# Shaping a helical minibinder against a TlpA family reductase

Our starting design is a minibinder of 94 residues in three helices. It lies against a TlpA family protein disulfide reductase from a Myxococcales bacterium, making most of its contacts through helix 1.

Target sequence: MSDPAPSPEPPPPNPAKPRKPPRPRWQRWLIDIGLVIGVLTVAQYWHRRNLTPADGRPAPQVTLHTLDGKPVTLADYRGKSLQLHFWATWCSVCKVEYGALNALHDSLGDDQALLAIVADGEDPAAIVRYAKEHDLRYPILLGNREALEAFGVSSFPTNFWVTPDGTLTGQDVGMSTRWGMRARMSCAGD

Starting binder: PSREDIIEMLRFGIIGLILLLEFITANYVKSEEDMEEAREIMRDIERAIEMFHRIEKVEDEREFRRMARRLGRAEMRLGRRTIRFMMRLEREAA

Predicted starting complex, target first:
């Protein structure tokens, strides 16, 4: 009467090497955002290096037209702080700024103005339809080659800030926050 | 983050994609095949712009955040695609 000897217990299986956990979604988002910000910083630097600096020189005197054909000059805005916004309907960056410009426009006092100068305004009726379709609530002026050349505008959007006495105090290409635009309008007023 | 913070983040993300793609196109693209890839990326960015405008008009907070997360993910995918495009062109220029 003998019990069979118990079989040796098989050795425990080698624990599988732990797979590297996938990076959490949160860390992947931070890495992606950091990469995008880094490359965008370089791209912004490249876009800005060709801009004429705003150094307090007098703003070029140009004649522009409203959508209904009335002539307008910057002298008509003496006494006001101005933001001049050069844009085009085909400009993709300009499209993403419409909401920020509407909000800025809605917040301006009587001593401030935003003027959006459209470069592709050969057909003013098309610009009127475009403005309605996209809910553009700020004033739009028809640009011309003279104005673009006088301000040195070669890319869109391009912004200039002008004091009440007609001097350039700032410029940028398309990356102003709503808060930053408002701050520049305040500094231009004083 | 507030609704306004989210809108600003989405806006700057799209602007950055456009500026990066314009930089790549101006400095690295030499062939029509590479220009067509740049146009394809731009078309996807244009669809993102359309979604951004819809998001700006959404009043329901839950729907707004759902759409914003969708757009944010799309912007990250476009960013990775655009960077890979630049890196391939950079290797070809070397």

Helix 1 covers a largely nonpolar patch around target Val93, Val96 and Met175, while helix 2 reaches target Ser92 and Lys95. Every structure and effect described here is computed rather than measured. Residues belong to the binder unless identified as the target's.

## 1. E22P and G79A

Glu22 in helix 1 grazes target His47, and Gly79 in helix 3 has no steady contact. Which way does binding move with E22P and G79A?

Predicted binding deteriorates sharply, and no reliable pose emerges. Proline lacks the backbone hydrogen that holds helical turns together, making it the likelier culprit.

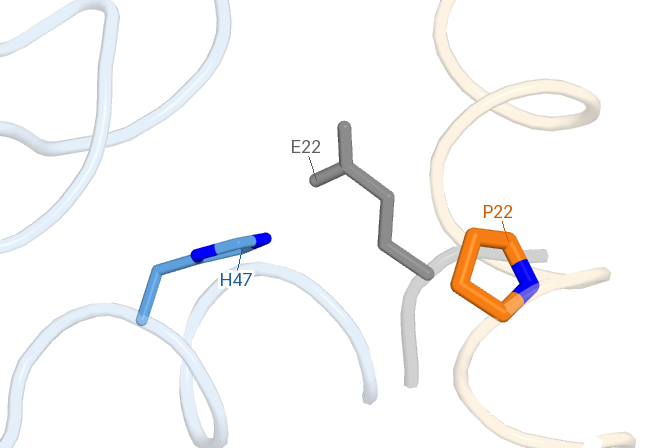
E22P beside target His47, with the old side chain gray, the new one orange and the target blue. Here and below, any dashes link polar atoms that lie close in one sampled model; the text goes by what most predictions agree on, which may be fewer bonds.

## 2. L20P and E56I

Leu20 in helix 1 rests against target Val39, while Glu56 in helix 2 brushes target Gly99. Should we expect L20P with E56I to change binding?

Yes, the prediction is far worse. The binder finds no convincing placement, plausibly because proline again distorts the main contact helix.

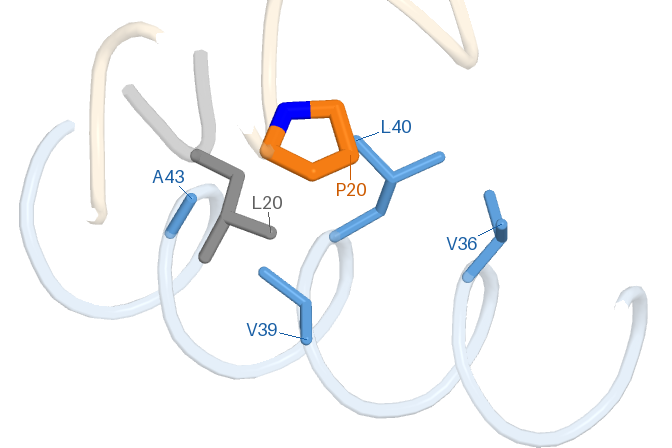
L20P with target Val36, Val39, Leu40 and Ala43.

## 3. F23Y, E50R, F52L and H53F

Phe23 in helix 1 meets target Trp46. In helix 2, Glu50 has no steady partner, Phe52 touches target Val96, and His53 hydrogen-bonds to the backbone of target Lys95. Would the binder do better or worse after F23Y, E50R, F52L and H53F?

Much worse, by prediction, with no trustworthy pose. Phenylalanine cannot make histidine's hydrogen bond, though any of the four mutations could contribute.

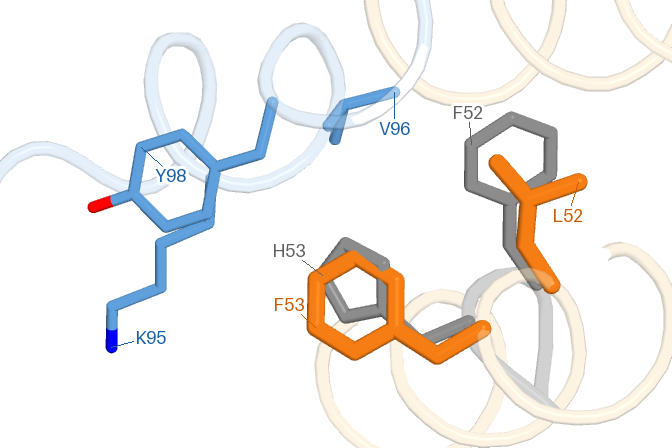
H53F and F52L with target Lys95, Val96 and Tyr98.

## 4. I15M and M76Y

Ile15, midway along helix 1, nestles among target Val93, Val96, Glu97 and Met175. Met76 in helix 3 skims target Trp29, Asp32 and Ile33. Where do I15M and M76Y take binding?

Modelled binding deteriorates. Yet Met15 adds target Gly174, and Tyr76 hydrogen-bonds to target Asp32, so the contacts do not explain the loss.

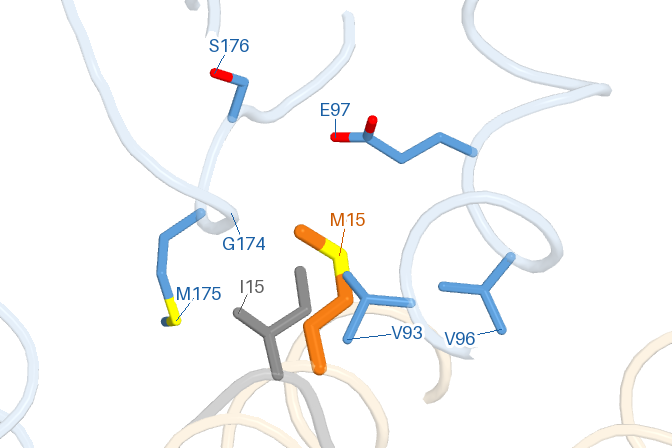
I15M among target Val93, Val96, Glu97, Gly174 and Met175.

## 5. E4D and E8D

Early in helix 1, Glu4 has no lasting contact and Glu8 just reaches target Thr177 and Arg178. Do E4D and E8D leave binding intact, or change it?

They change predicted binding for the better, and this becomes the working design. Asp4 forms a salt bridge with target Arg178, although Leu20 and Ala26 lose their target contacts. A shorter acid may position its charge more favorably.

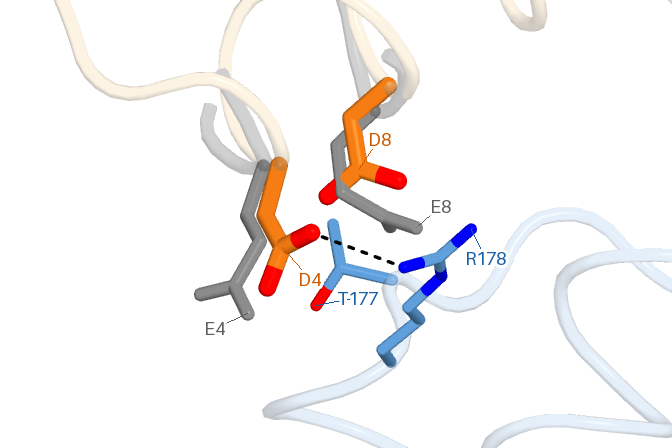
E4D and E8D beside target Thr177 and Arg178.

## 6. E46K and M76E

Glu46 in helix 2 hydrogen-bonds to target Ser92, while Met76 now has no steady contact. Is binding better or worse after E46K and M76E?

Far worse, as computed. Lys46 only grazes that serine, and Glu76 finds no partner. Losing the hydrogen bond and putting positive charge near target Lys95 could both hurt.

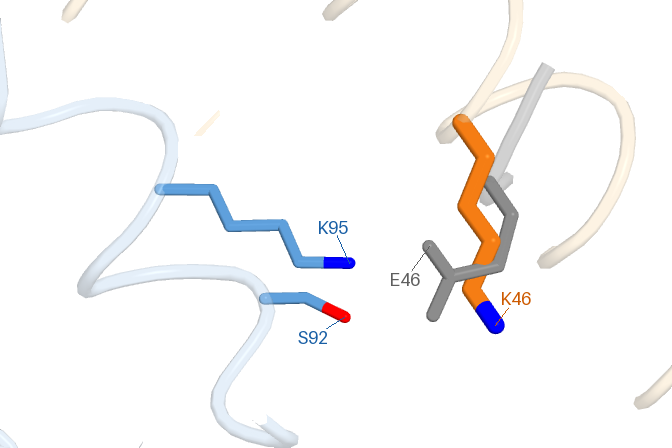
E46K with target Ser92 and Lys95.

## 7. L19Y and F52L

Leu19 in helix 1 leans on target Leu40, and Phe52 on target Val96. In which direction do L19Y and F52L move binding?

Predicted binding improves greatly, and both mutations are kept. Tyr19 touches target Ala43, His47, Val93 and Met175 and hydrogen-bonds to the backbone of target Val173. Leu52 scarcely reaches target Val96. Tyrosine's broad ring and polar tip probably supply the gain, though the mutations come as a pair.

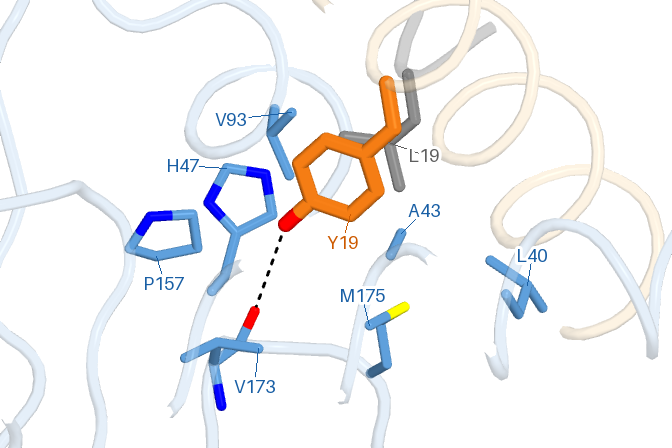
L19Y among target Leu40, Ala43, His47, Val93, Val173 and Met175.

## 8. D8E and Y19L

Asp8 lies against target Thr177, and Tyr19 holds the contacts just described. Should restoring the original residues with D8E and Y19L make a difference?

Yes, expected binding is much weaker. Glu8 touches target Arg178, while Leu19 retains only target Met175. Leu52 is still present, which strengthens the case for tyrosine.

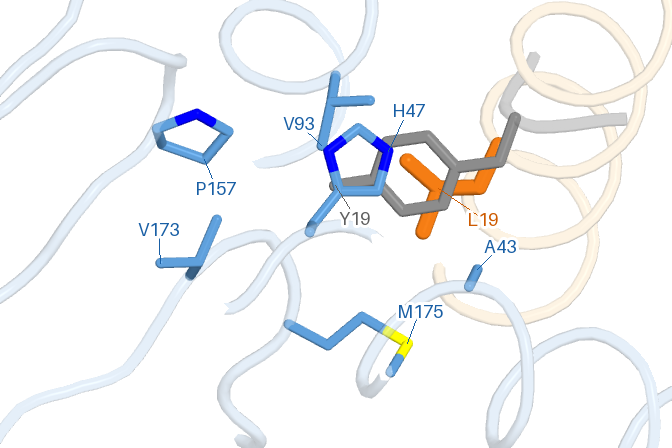
Y19L with target Ala43, His47, Val93, Val173 and Met175.

## 9. R11L

Arg11 in helix 1 touches target Val96 and Ala100, forms a salt bridge with target Glu97, and hydrogen-bonds to the backbone of target Ser176. Would R11L bind better or worse?

Worse, the prediction says. Leu11 keeps only target Val96, and the contacts of Tyr19 rearrange. With these neighbors, leucine apparently does not repay the lost polar bonds.

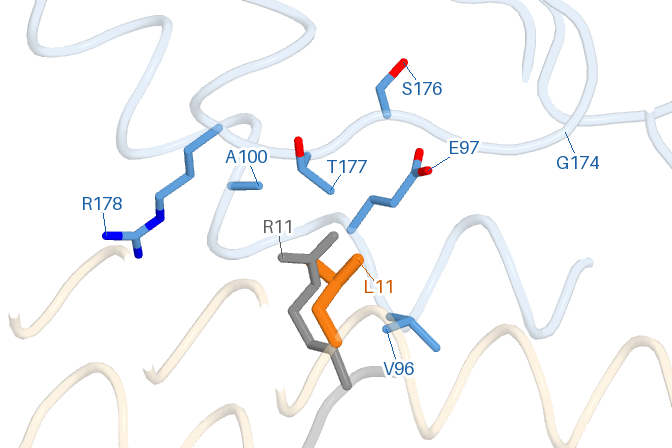
R11L with target Val96, Glu97, Ala100 and Ser176.

## 10. F12L and Y19R

Phe12 in helix 1 covers target Met175, Ser176 and Thr177, while Tyr19 spans target His47, Val93 and their neighbors. How does binding respond to F12L and Y19R?

Computed binding declines. Leu12 retains only target Met175. Arg19 touches target His47 and hydrogen-bonds to the target backbone at Phe156 and Val173, suggesting that polar bonds cannot replace the lost packing here.

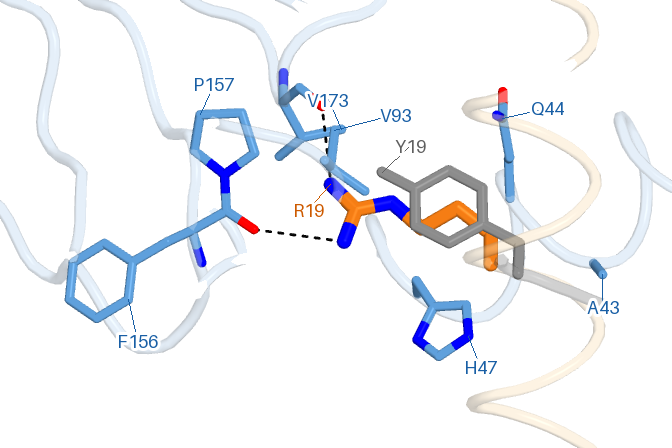
Y19R with target His47, Val93, Phe156 and Val173.

## 11. L52I

Leu52 makes only glancing contact with target Val96. Does L52I leave binding intact?

No, predicted binding gets worse. Ile52 has no steady contact, Tyr19 loses target Met175, and His53 stops packing against target Lys95. Branching nearer the backbone may disturb how the helices sit.

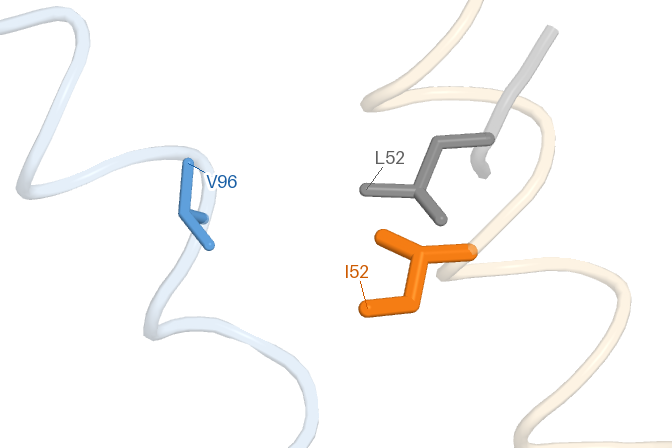
L52I beside target Val96.

## 12. H53I

His53 lies along target Lys95 and hydrogen-bonds to its backbone. Will H53I help or hurt?

It is predicted to hurt badly. Ile53 hardly reaches that lysine, and the binder shifts. Glu50 gains a salt bridge to target Lys95, but Asp4 and Arg11 lose theirs. Histidine's polar ring seems to anchor the pose.

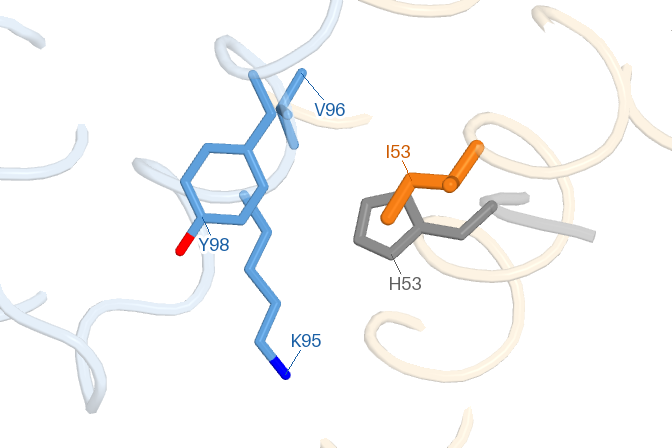
H53I with target Lys95, Val96 and Tyr98.

## 13. R11L, F12I, I14L and T82I

Arg11 pairs with target Glu97, Phe12 covers target Met175 through Thr177, and Ile14 meets target Val96. Thr82 in helix 3 has no steady contact. Which way do R11L, F12I, I14L and T82I send binding?

Modelled binding improves, and all four join the working design. Leu11 and Leu14 share target Val96, Ile12 meets target Leu40, Met175 and Thr177, and Asp8 gains hydrogen bonds to the target backbone at Arg178 and Trp179. R11L alone is unfavorable, so its companions perhaps let the helix settle differently.

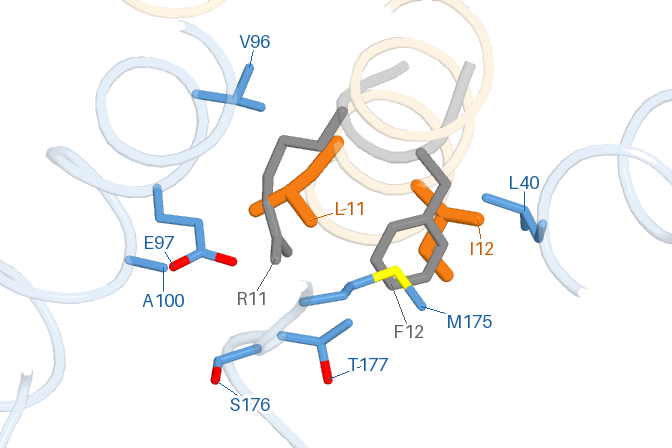
R11L and F12I with target Leu40, Val96, Glu97, Met175 and Thr177.

## 14. I18K and E22L

Ile18 in helix 1 presses against target Ser92 and Val93, while Glu22 has no stable partner. Should we expect I18K and E22L to alter binding?

Yes, predicted binding falls steeply, leaving no dependable pose. Burying lysine's charge against a valine is a plausible cause, although E22L may contribute.

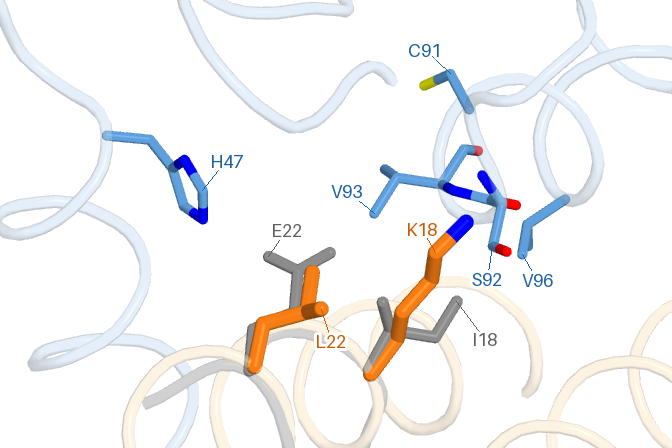
I18K and E22L laid onto the earlier pose, near target His47, Ser92 and Val93.

## 15. I12V and I18L

Ile12 contacts target Leu40, Met175 and Thr177, and Ile18 still meets target Ser92 and Val93. Better or worse after I12V and I18L?

Neither: binding is predicted to be similar, and the working design stays. Val12 keeps only target Met175, while Leu18 preserves both partners. Modest nonpolar swaps appear tolerable here.

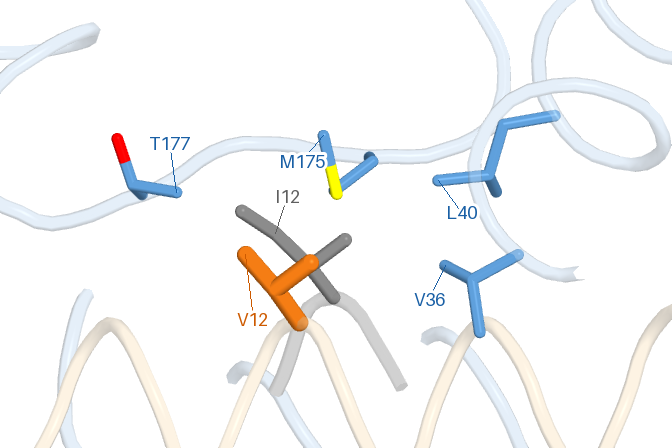
I12V with target Val36, Leu40, Met175 and Thr177.

## 16. I7L

Ile7 in helix 1 rests on target Arg178. Which way, if any, does I7L move binding?

Predicted binding improves, and the mutation is kept. Leu7 touches the same arginine, so the contacts offer no explanation. Leucine's stronger preference for helices might help.

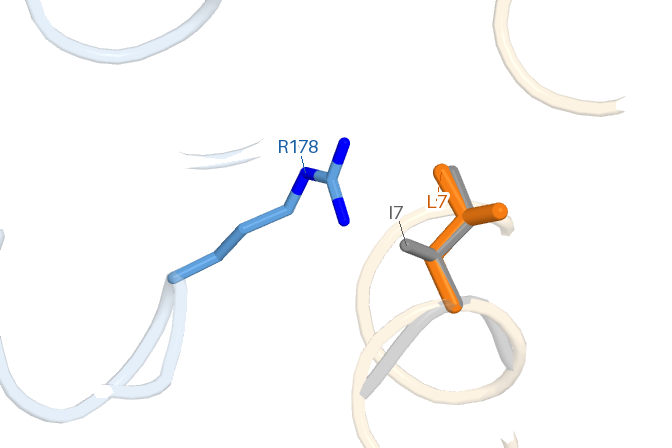
I7L beside target Arg178, with the old binder laid onto the new pose.

## 17. D8S, Y19L, L20D and I83F

Asp8 hydrogen-bonds to the target backbone at Arg178 and Trp179. Tyr19 now touches target Leu40 and Val93 and bonds to the backbone of target Gly174. Leu20 and, in helix 3, Ile83 lack steady contacts. Do D8S, Y19L, L20D and I83F change binding?

Yes, the prediction is much worse, with no credible pose. Removing two backbone anchors probably matters, but no single mutation can be blamed.

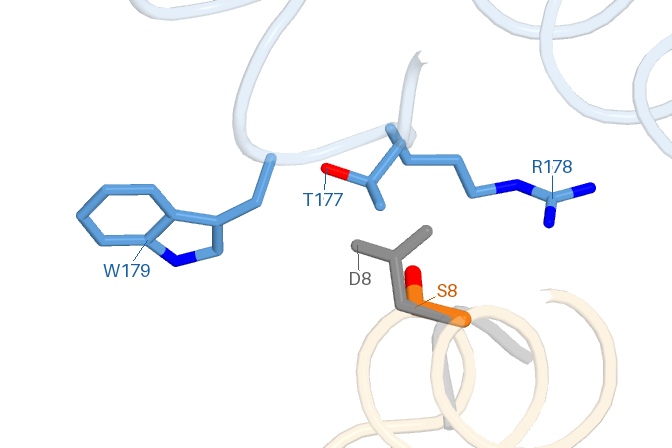
D8S laid onto the earlier pose, beside target Thr177, Arg178 and Trp179.

## What this target wants

The best design is variant 16, carrying E4D, I7L, E8D, R11L, F12I, I14L, L19Y, F52L and T82I. Its interface is modelled with confidence, and its predicted binding is far better than at the start.

Final binder: PSRDDILDMLLIGLIGLIYLLEFITANYVKSEEDMEEAREIMRDIERAIEMLHRIEKVEDEREFRRMARRLGRAEMRLGRRIIRFMMRLEREAA

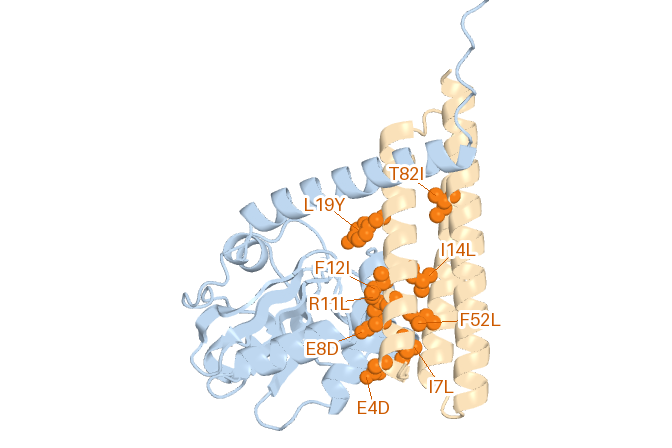
The final complex, with the target pale blue, the binder pale orange and side chains that differ from the start as orange spheres.

The predictions favor a nonpolar face on helix 1, with Leu11, Ile12, Leu14, Ile15 and Ile18 covering target Val93, Val96 and Met175. Leu11 is favored only alongside its companion mutations. Beside this face, position 19 does best with tyrosine, which offers both packing and a hydrogen bond to the target backbone.

Around that core, they favor short acids at positions 4 and 8. Asp4 pairs with target Arg178 and Arg182, Asp8 bonds to the nearby target backbone, and Leu7 adds packing against target Arg178. On helix 2, they favor Glu46 facing target Ser92 and Lys95, His53 holding the backbone of that lysine, and leucine over isoleucine at 52.

They disfavor a nonpolar replacement for His53. With less certainty, since these mutations never come alone, they also warn against proline within helix 1, positive charge at 18 or 46, and giving up Tyr19.